The target is a bacterial Ig-like domain-containing protein from Enterobacteriaceae.

Target sequence: MAITISQIAGDDVLNAAEKGADLLLSGVTQNVEAGQTITITFAGHTYTTQVESDGSWKFTVPANDMKGLKDGETSVEVSVANVSGNGASAGREISVDTAAPTLQINTNRRG

Starting minibinder: SMALMAAYNEILALGEKFKENGMGEKFDDMDKNLQEVVKGMSIAKKLQIYRNTIFIMERMIARAEARRAAAQQ

Predicted structure:
Amino acid sequence: MAITISQIAGDDVLNAAEKGADLLLSGVTQNVEAGQTITITFAGHTYTTQVESDGSWKFTVPANDMKGLKDGETSVEVSVANVSGNGASAGREISVDTAAPTLQINTNRRG
Amino acid sequence: SMALMAAYNEILALGEKFKENGMGEKFDDMDKNLQEVVKGMSIAKKLQIYRNTIFIMERMIARAEARRAAAQQ
């Protein structure tokens, strides 16, 4: 049995705009019954979701929960157990980089 | 229940390892938010979430310890 975490924020880097908006966390499980509880730890918060009928999982982190999240490396951690009590877990590292750009780039070369 | 208390005591013990690895503030937030999440749940559901949290904390500690060992290279 296994659980995975899909790429976060498109490139595993959480920028200022993404930190200010709700963030989708998602992934899949293998050999875990639908309805089993997935526990997610991120930014000091604990969340729960359930294994979907297709074996996938998802959870949307409210933007307010990321207000205290500092720049640097952090992780999303997930864990689930099957009905027999066997557990699986996974972690995915992300970088938080909210430094304000000091340049505006006008890239309208085509007109 | 005794199983629930034992699971939470294990979480507290792992929290000490978080503090040793510079993750004390992260543990304090996790503990507070964990208690809010499980509030009102059945003992069986709380126990499931606590056991899942133990797995997560063990992974995070192992990663932090591995990074510290690698930084001594």
């Amino acid at each position: 049995m296994a659980i995975t975490i899909s790429q976060i924020a498109g490139d595993d880097v959480l920028n200022a705009a993404e930190k200010g908006a709700d963030l989708l966390l998602s992934g899949v499980t293998q050999n875990v019954e639908a309805g089993q509880t997935i526990t997610i730890t991120f930014a000091g918060h604990t969340y729960t979701t359930q294994v979907e009928s297709d074996g996938s999982w998802k959870f949307t982190v409210p933007a307010n929960d990321m207000k205290g999240l500092k720049d640097g490396e952090t992780s999303v951690e997930v864990s689930v157990a099957n009905v027999s009590g066997n557990g699986a877990s996974a972690g995915r590292e992300i970088s938080v980089d909210t430094a304000a750009p000091t340049l505006q780039i006008n890239t309208n070369r085509r007109g | 229940s005794m199983a629930l208390m034992a699971a939470y005591n294990e979480i507290l013990a792992l929290g000490e390892k978080f503090k040793e690895n510079g993750m004390g503030e992260k543990f304090d937030d996790m503990d507070k938010n964990l208690q809010e999440v499980v509030k009102g749940m059945s003992i069986a559901k709380k126990l499931q979430i606590y056991r899942n949290t133990i797995f997560i904390m063990e992974r995070m500690i192992a990663r932090a310890e591995a990074r510290r060992a690698a930084a001594q290279q």

All structures here are computer models, and the effects on binding are predicted from their interfaces, not measured.

The first design makes R59Y in the binder's third helix, where Arg59 forms a salt bridge with the target's Glu77 and rests against Ser89 and Ala90. As a result, predicted affinity increases greatly. Tyr59 lies across those same residues plus Gly91, hydrogen bonding to the Gly91 backbone, and the binder's Phe55 gains a backbone hydrogen bond to target Ser89. A flat ring probably covers this patch of small residues better than a flexible arginine. R59Y enters the parent sequence.

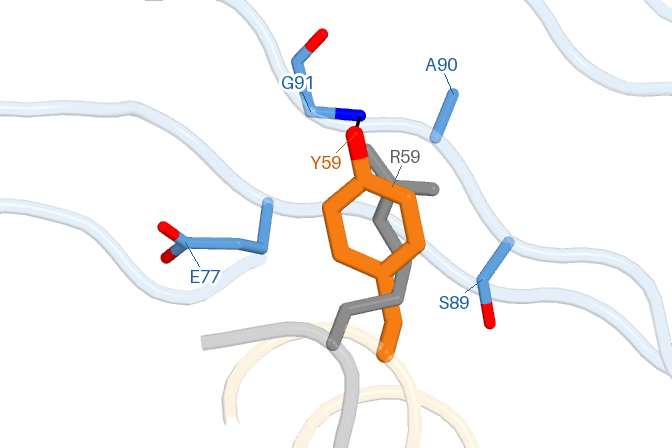
R59Y beside target Glu77, Ser89, Ala90 and Gly91, with the old side chain gray, the new one orange and target residues blue. Here and below, any dashes link polar atoms that lie close in one sampled model; the description keeps to bonds found in a majority of the models.

Next come M60Y and R63Y. Met60 leans on the target's Glu77, and Arg63 pairs with its Glu93. Modeled together, the changes appear to impair binding severely. Each tyrosine hydrogen bonds to the corresponding glutamate, but the salt bridge is gone. Lost charge pairing or extra bulk could be responsible, and both changes are dropped.

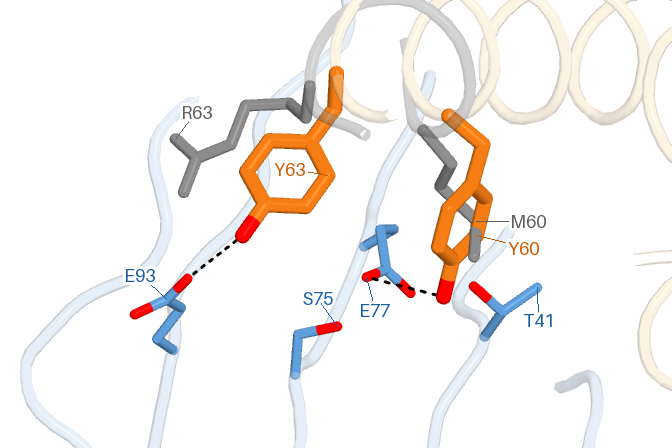
M60Y and R63Y with target Thr41, Ser75, Glu77 and Glu93.

V37Y alters the second helix, where Val37 touches only the target's Thr46. Grafting it onto the parent sequence improves the predicted grip. Tyr37 stretches along target Thr46, Tyr47 and Thr48, hydrogen bonding to both the backbone and side chain of Thr48. It seems to reach surface that valine cannot, and it is carried forward.

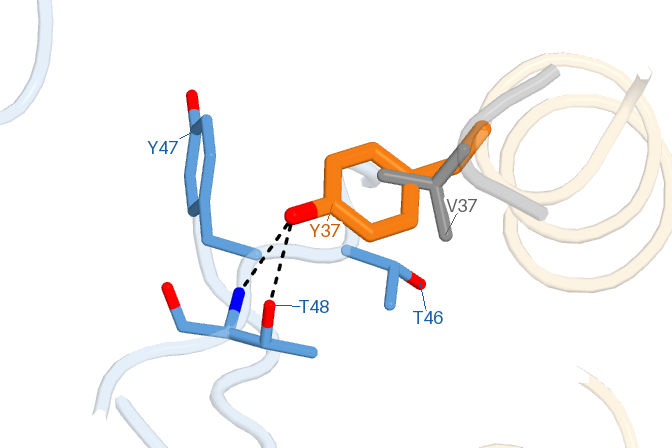
V37Y with target Thr46, Tyr47 and Thr48.

K45D and R67F replace Lys45, which hydrogen bonds to the target's Thr37, and Arg67, which grazes its Glu93. Predicted binding with this pair holds. Neither new residue keeps a steady contact, so the old interactions probably contribute little. The parent sequence stays as it is.

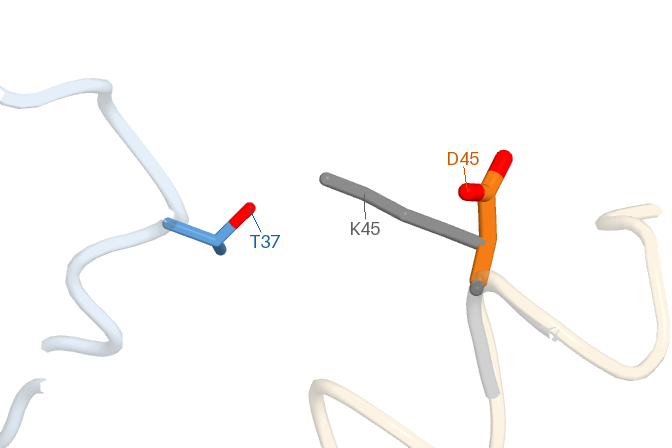
K45D with target Thr37.

Another design combines F55R and Y59F. Phe55 sits against the target's Gly87 and bonds through its backbone to Ser89, while Tyr59 covers Glu77 and Ser89 through Gly91. Modeled binding after these changes is sharply reduced. The binder takes a different pose, with Arg55 at target Val83 and Phe59 on Ser79, Gly87 and Ala88. Arginine may prefer another partner, though this design cannot separate the two changes. Neither is kept.

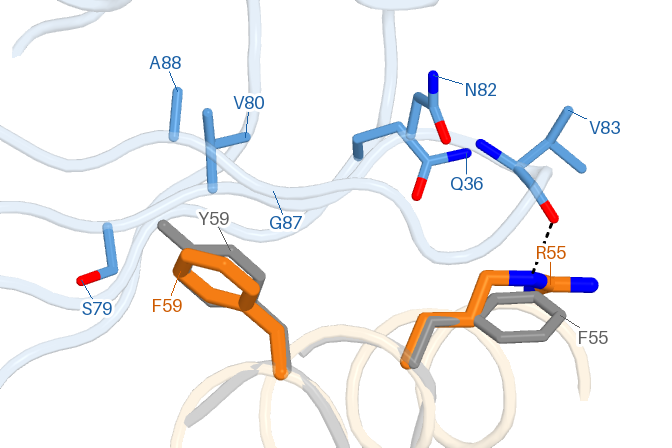
F55R and Y59F near target Ser79, Val83, Gly87 and Ala88, with the old binder laid onto the new pose.

K45M swaps the lysine that hydrogen bonds to target Thr37 for an uncharged side chain of similar length. Predicted affinity holds. Met45 only brushes Thr37, again suggesting that the bond is dispensable. The parent sequence keeps its lysine.

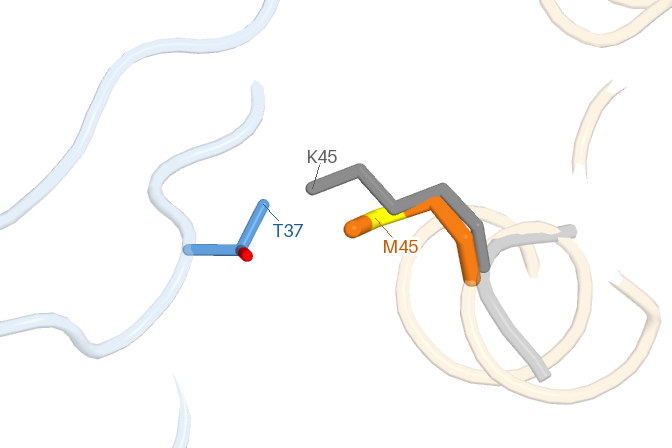
K45M with target Thr37.

F55Y and I56N change neighbors: Phe55 contacts the target's Gly87 and Ser89, and Ile56 nestles among Thr39, Thr41, Glu77, Val78 and Ser79. In the model, the pair appears to impair binding badly. The pose shifts, Tyr55 has no stable partner, and Asn56 ends up by target Asn15 and Glu18. The binder's Tyr59 also leaves Glu77 and Ser89. Putting a polar amide into a tightly packed spot is a plausible cause, although F55Y may contribute. Both are discarded.

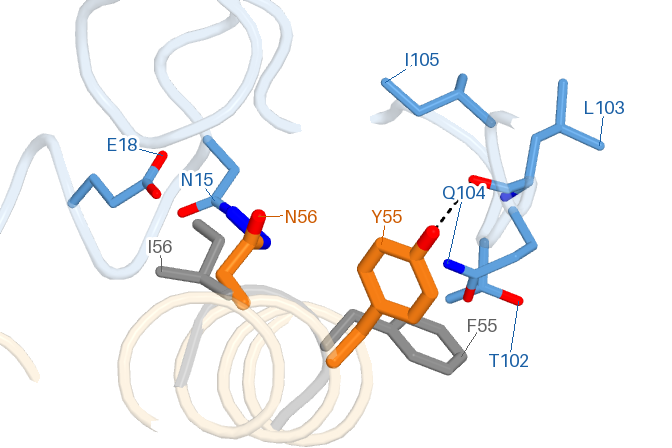
F55Y and I56N near target Asn15, Glu18 and Thr102 through Ile105, with the old binder laid onto the new pose.

Q48T and A66R follow. The binder's Gln48 touches and hydrogen bonds to target Thr37, while Ala66 has no steady contact. Adding both to the parent sequence tightens its predicted grip. The binder's Thr48 still touches Thr37 without the hydrogen bond, and Arg66 finds no lasting partner. Elsewhere, Lys45 loses its bond to Thr37, and Arg63 switches from target Glu93 to Glu77. These contacts do not clearly explain the gain, so both changes go forward without individual credit.

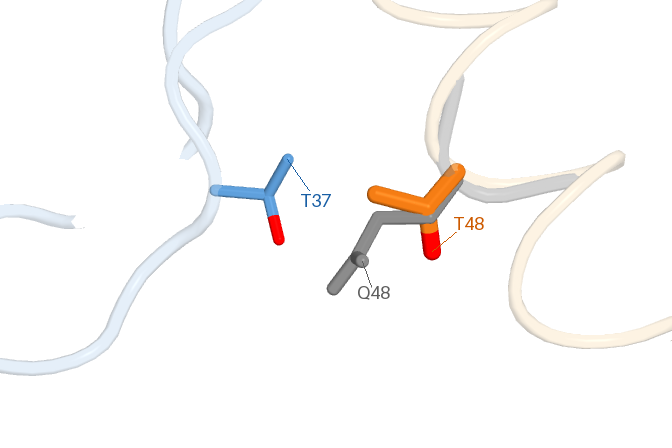
Q48T with target Thr37.

I56V shortens the side chain seated among target Thr39, Thr41 and Glu77 through Ser79, and M60Y enlarges the one resting on Glu77. Binding with this combination is predicted to worsen greatly. The model cannot place the binder reliably, so there are no new contacts to interpret. Both designs containing Tyr60 fare badly, which casts suspicion on it, but reduced packing at 56 could matter too. The pair is dropped.

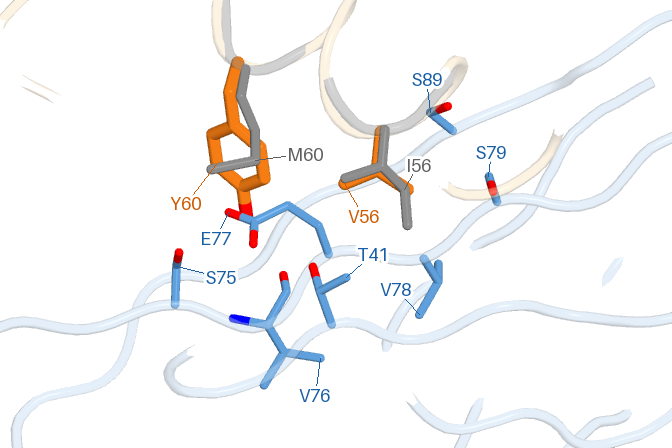
I56V and M60Y near target Thr41 and Ser75 through Ser79, with the variant laid onto the earlier design's pose.

T48D and F55T replace the binder's contacts with target Thr37 and with Gly87 and Ser89, respectively. Predicted binding after these changes is reduced. Asp48 hardly reaches Thr37, Thr55 touches Ser79 and lacks the backbone bond to Ser89, and the binder's Tyr59 also loses Ser89. Weaker contact at either site could explain it, and the parent sequence stands.

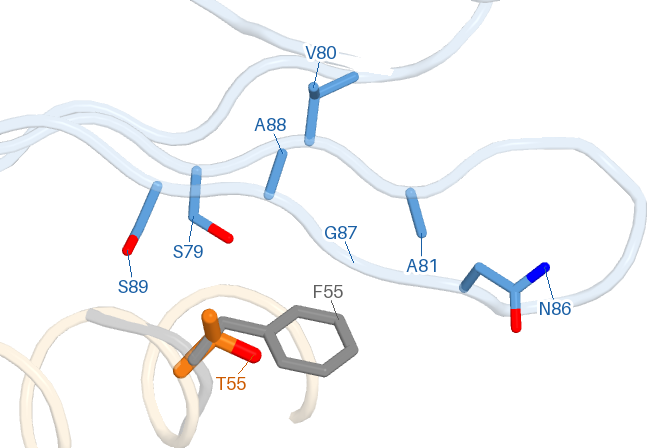
F55T with target Ser79, Gly87 and Ser89.

F55G removes the ring beside target Gly87, and Y59F removes the hydroxyl from the tyrosine bonded to the Gly91 backbone. Computed affinity holds. Gly55 retains the backbone bond to Ser89, and Phe59 covers the same patch as tyrosine without the hydrogen bond. This suggests that the ring at 59 matters more than its hydroxyl, and points to Arg55 as the likelier cause of the earlier F55R and Y59F result. Neither change is adopted.

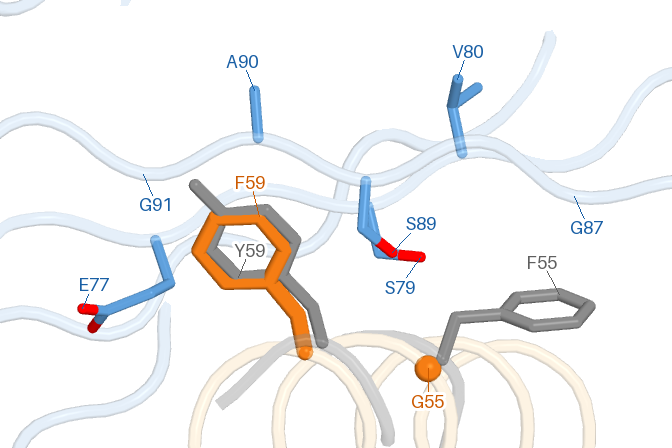
F55G and Y59F with target Glu77, Gly87, Ser89, Ala90 and Gly91.

F55M is a single change at the residue contacting target Gly87 and Ser89. As modeled, it appears to leave binding unaffected. Met55 touches Ser79 and Gly87 without the Ser89 bond, while the binder's Arg63 gains a hydrogen bond to target Ser75. An aromatic side chain seems unnecessary at 55, though the parent sequence retains Phe55.

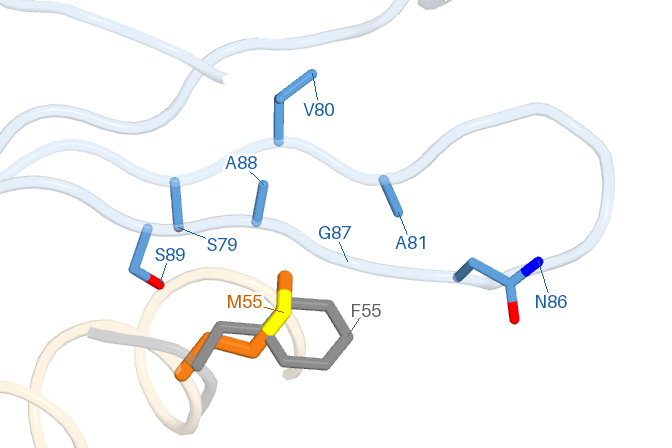
F55M with target Ser79, Gly87 and Ser89.

M60I puts a branched side chain where methionine leans on target Glu77. Introducing it leaves the predicted grip unchanged. Ile60 makes the same contact, so either medium-sized nonpolar residue seems adequate. Met60 stays.

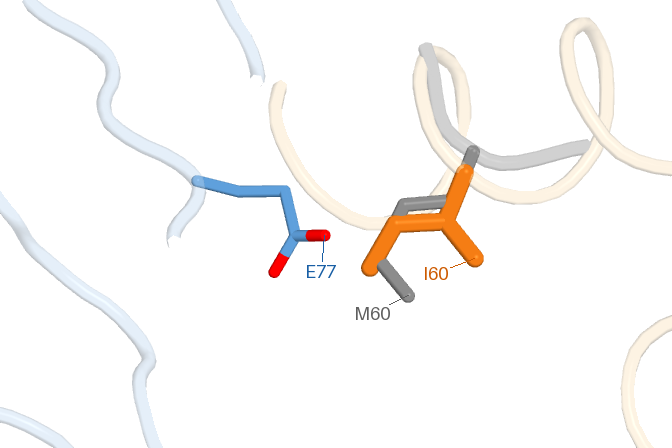
M60I with target Glu77.

Y37T and R67Y replace the tyrosine lying along target Thr46 through Thr48 and the arginine now forming a salt bridge with Glu93. Predicted binding with them worsens markedly. The binder's Thr37 touches only Thr46, bonding to its backbone, and Tyr67 just skims Glu93. Since shorter Val37 also did worse than tyrosine and an earlier design tolerated Phe67, lost reach at 37 is the likelier reason. Both changes are rejected.

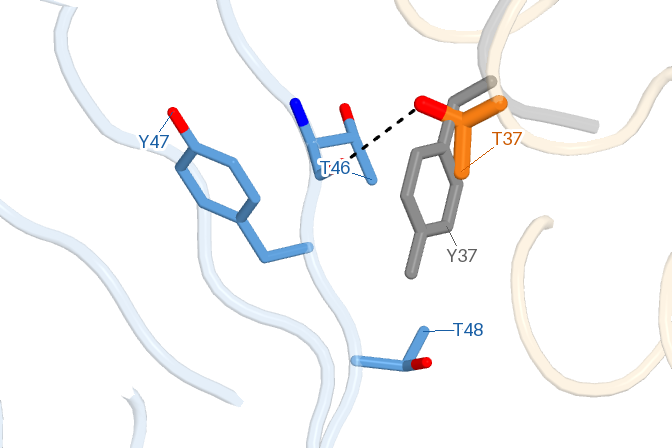
Y37T with target Thr46, Tyr47 and Thr48.

I56L moves the branch point of the side chain seated among target Thr39, Thr41, Glu77, Val78 and Ser79. Modeled binding after this change is reduced. Leu56 keeps Thr41, Glu77 and Val78 but loses Thr39 and Ser79. The two residues are isomers, so shape probably matters here beyond hydrophobicity. Ile56 stays.

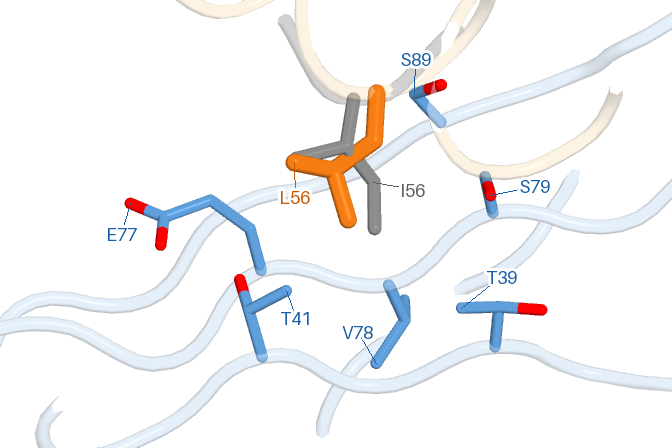
I56L with target Thr39, Thr41 and Glu77 through Ser79.

N52T changes an asparagine that hydrogen bonds to the target's Thr37 backbone and Thr39, and through its own backbone to Ser79. Expected affinity holds. Thr52 gives up the Thr37 bond but preserves the others and touches Val80, which apparently suffices. The parent sequence keeps Asn52.

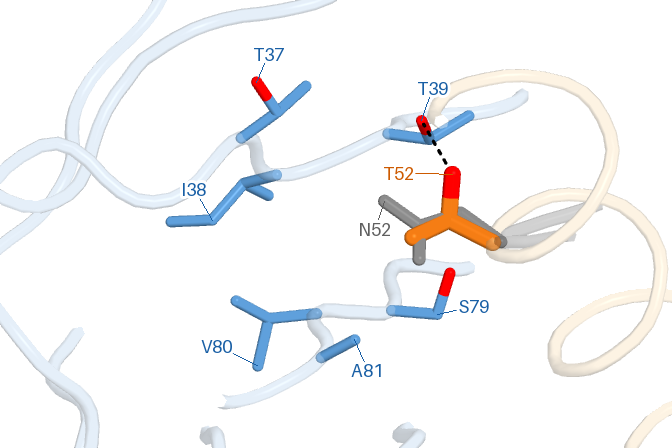
N52T with target Thr37, Thr39, Ser79 and Val80.

I56L and Y59F together alter the isoleucine between target Thr39 and Ser79 and the tyrosine bonded to Gly91. In this model they appear to impair binding. Leu56 again misses Thr39 and Ser79, while Phe59 keeps the ring contacts without the hydrogen bond. The result resembles I56L alone, so leucine probably accounts for it. Neither is kept.

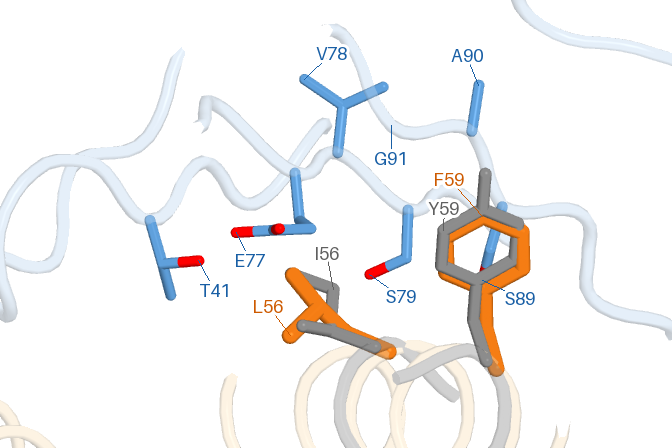
I56L and Y59F with target Thr41, Glu77 through Ser79 and Ser89 through Gly91.

I49A trims the binder's Ile49, which rests against the target's Thr48. Making this change greatly loosens the predicted grip. Ala49 loses that contact and only grazes target Thr39. Isoleucine probably fills space that alanine leaves empty, and it may also support the binder's own helix packing. Ile49 stays.

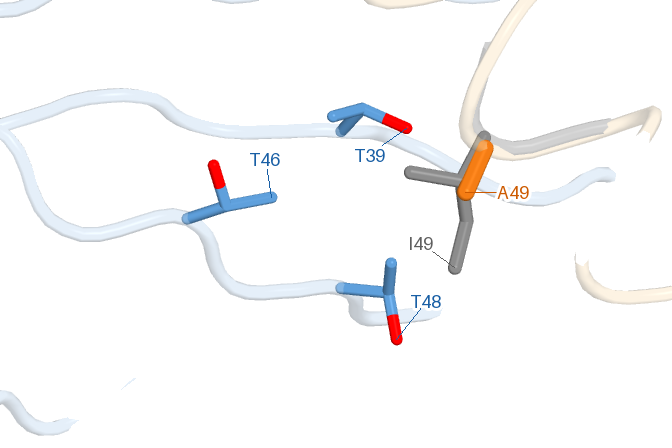
I49A with target Thr39, Thr46 and Thr48.

The best design overall carries V37Y, Q48T, R59Y and A66R. Its modeled interface is confident, and it is predicted to bind far better than the start.

Final sequence: SMALMAAYNEILALGEKFKENGMGEKFDDMDKNLQEYVKGMSIAKKLTIYRNTIFIMEYMIARAERRRAAAQQ

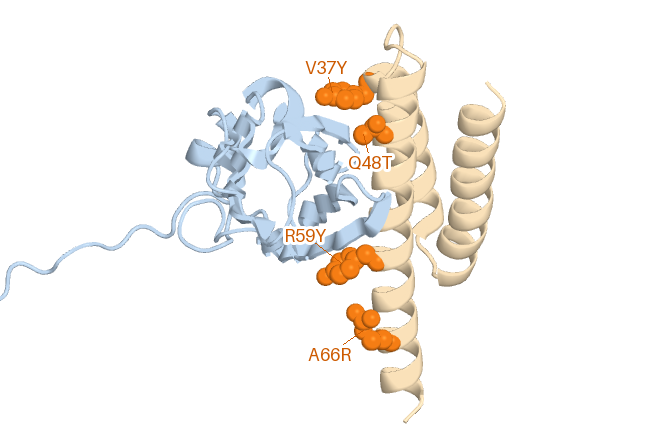
The whole final complex, with the target pale blue, the binder pale orange and side chains that differ from the start as orange spheres.

For this target, the predictions favor close coverage of its exposed strands. On the binder, that means an aromatic ring at 59 over target Ser89 through Gly91, tyrosine at 37 along target Thr46 through Thr48, a bulky nonpolar residue such as isoleucine at 49, and isoleucine at 56 between target Thr39 and Ser79. Asparagine or threonine at 52 supplies hydrogen bonds, methionine or isoleucine suits 60, and Arg63 is worth keeping near the target's glutamates. Thr48 and Arg66 are supported only as a pair, and position 45 is permissive.

The predictions argue against shrinking 37 or 49 and against leucine at 56. Arginine, threonine or tyrosine at 55, asparagine or valine at 56, aspartate at 48, and tyrosine at 60 or 63 also call for caution, although each appears only alongside another change.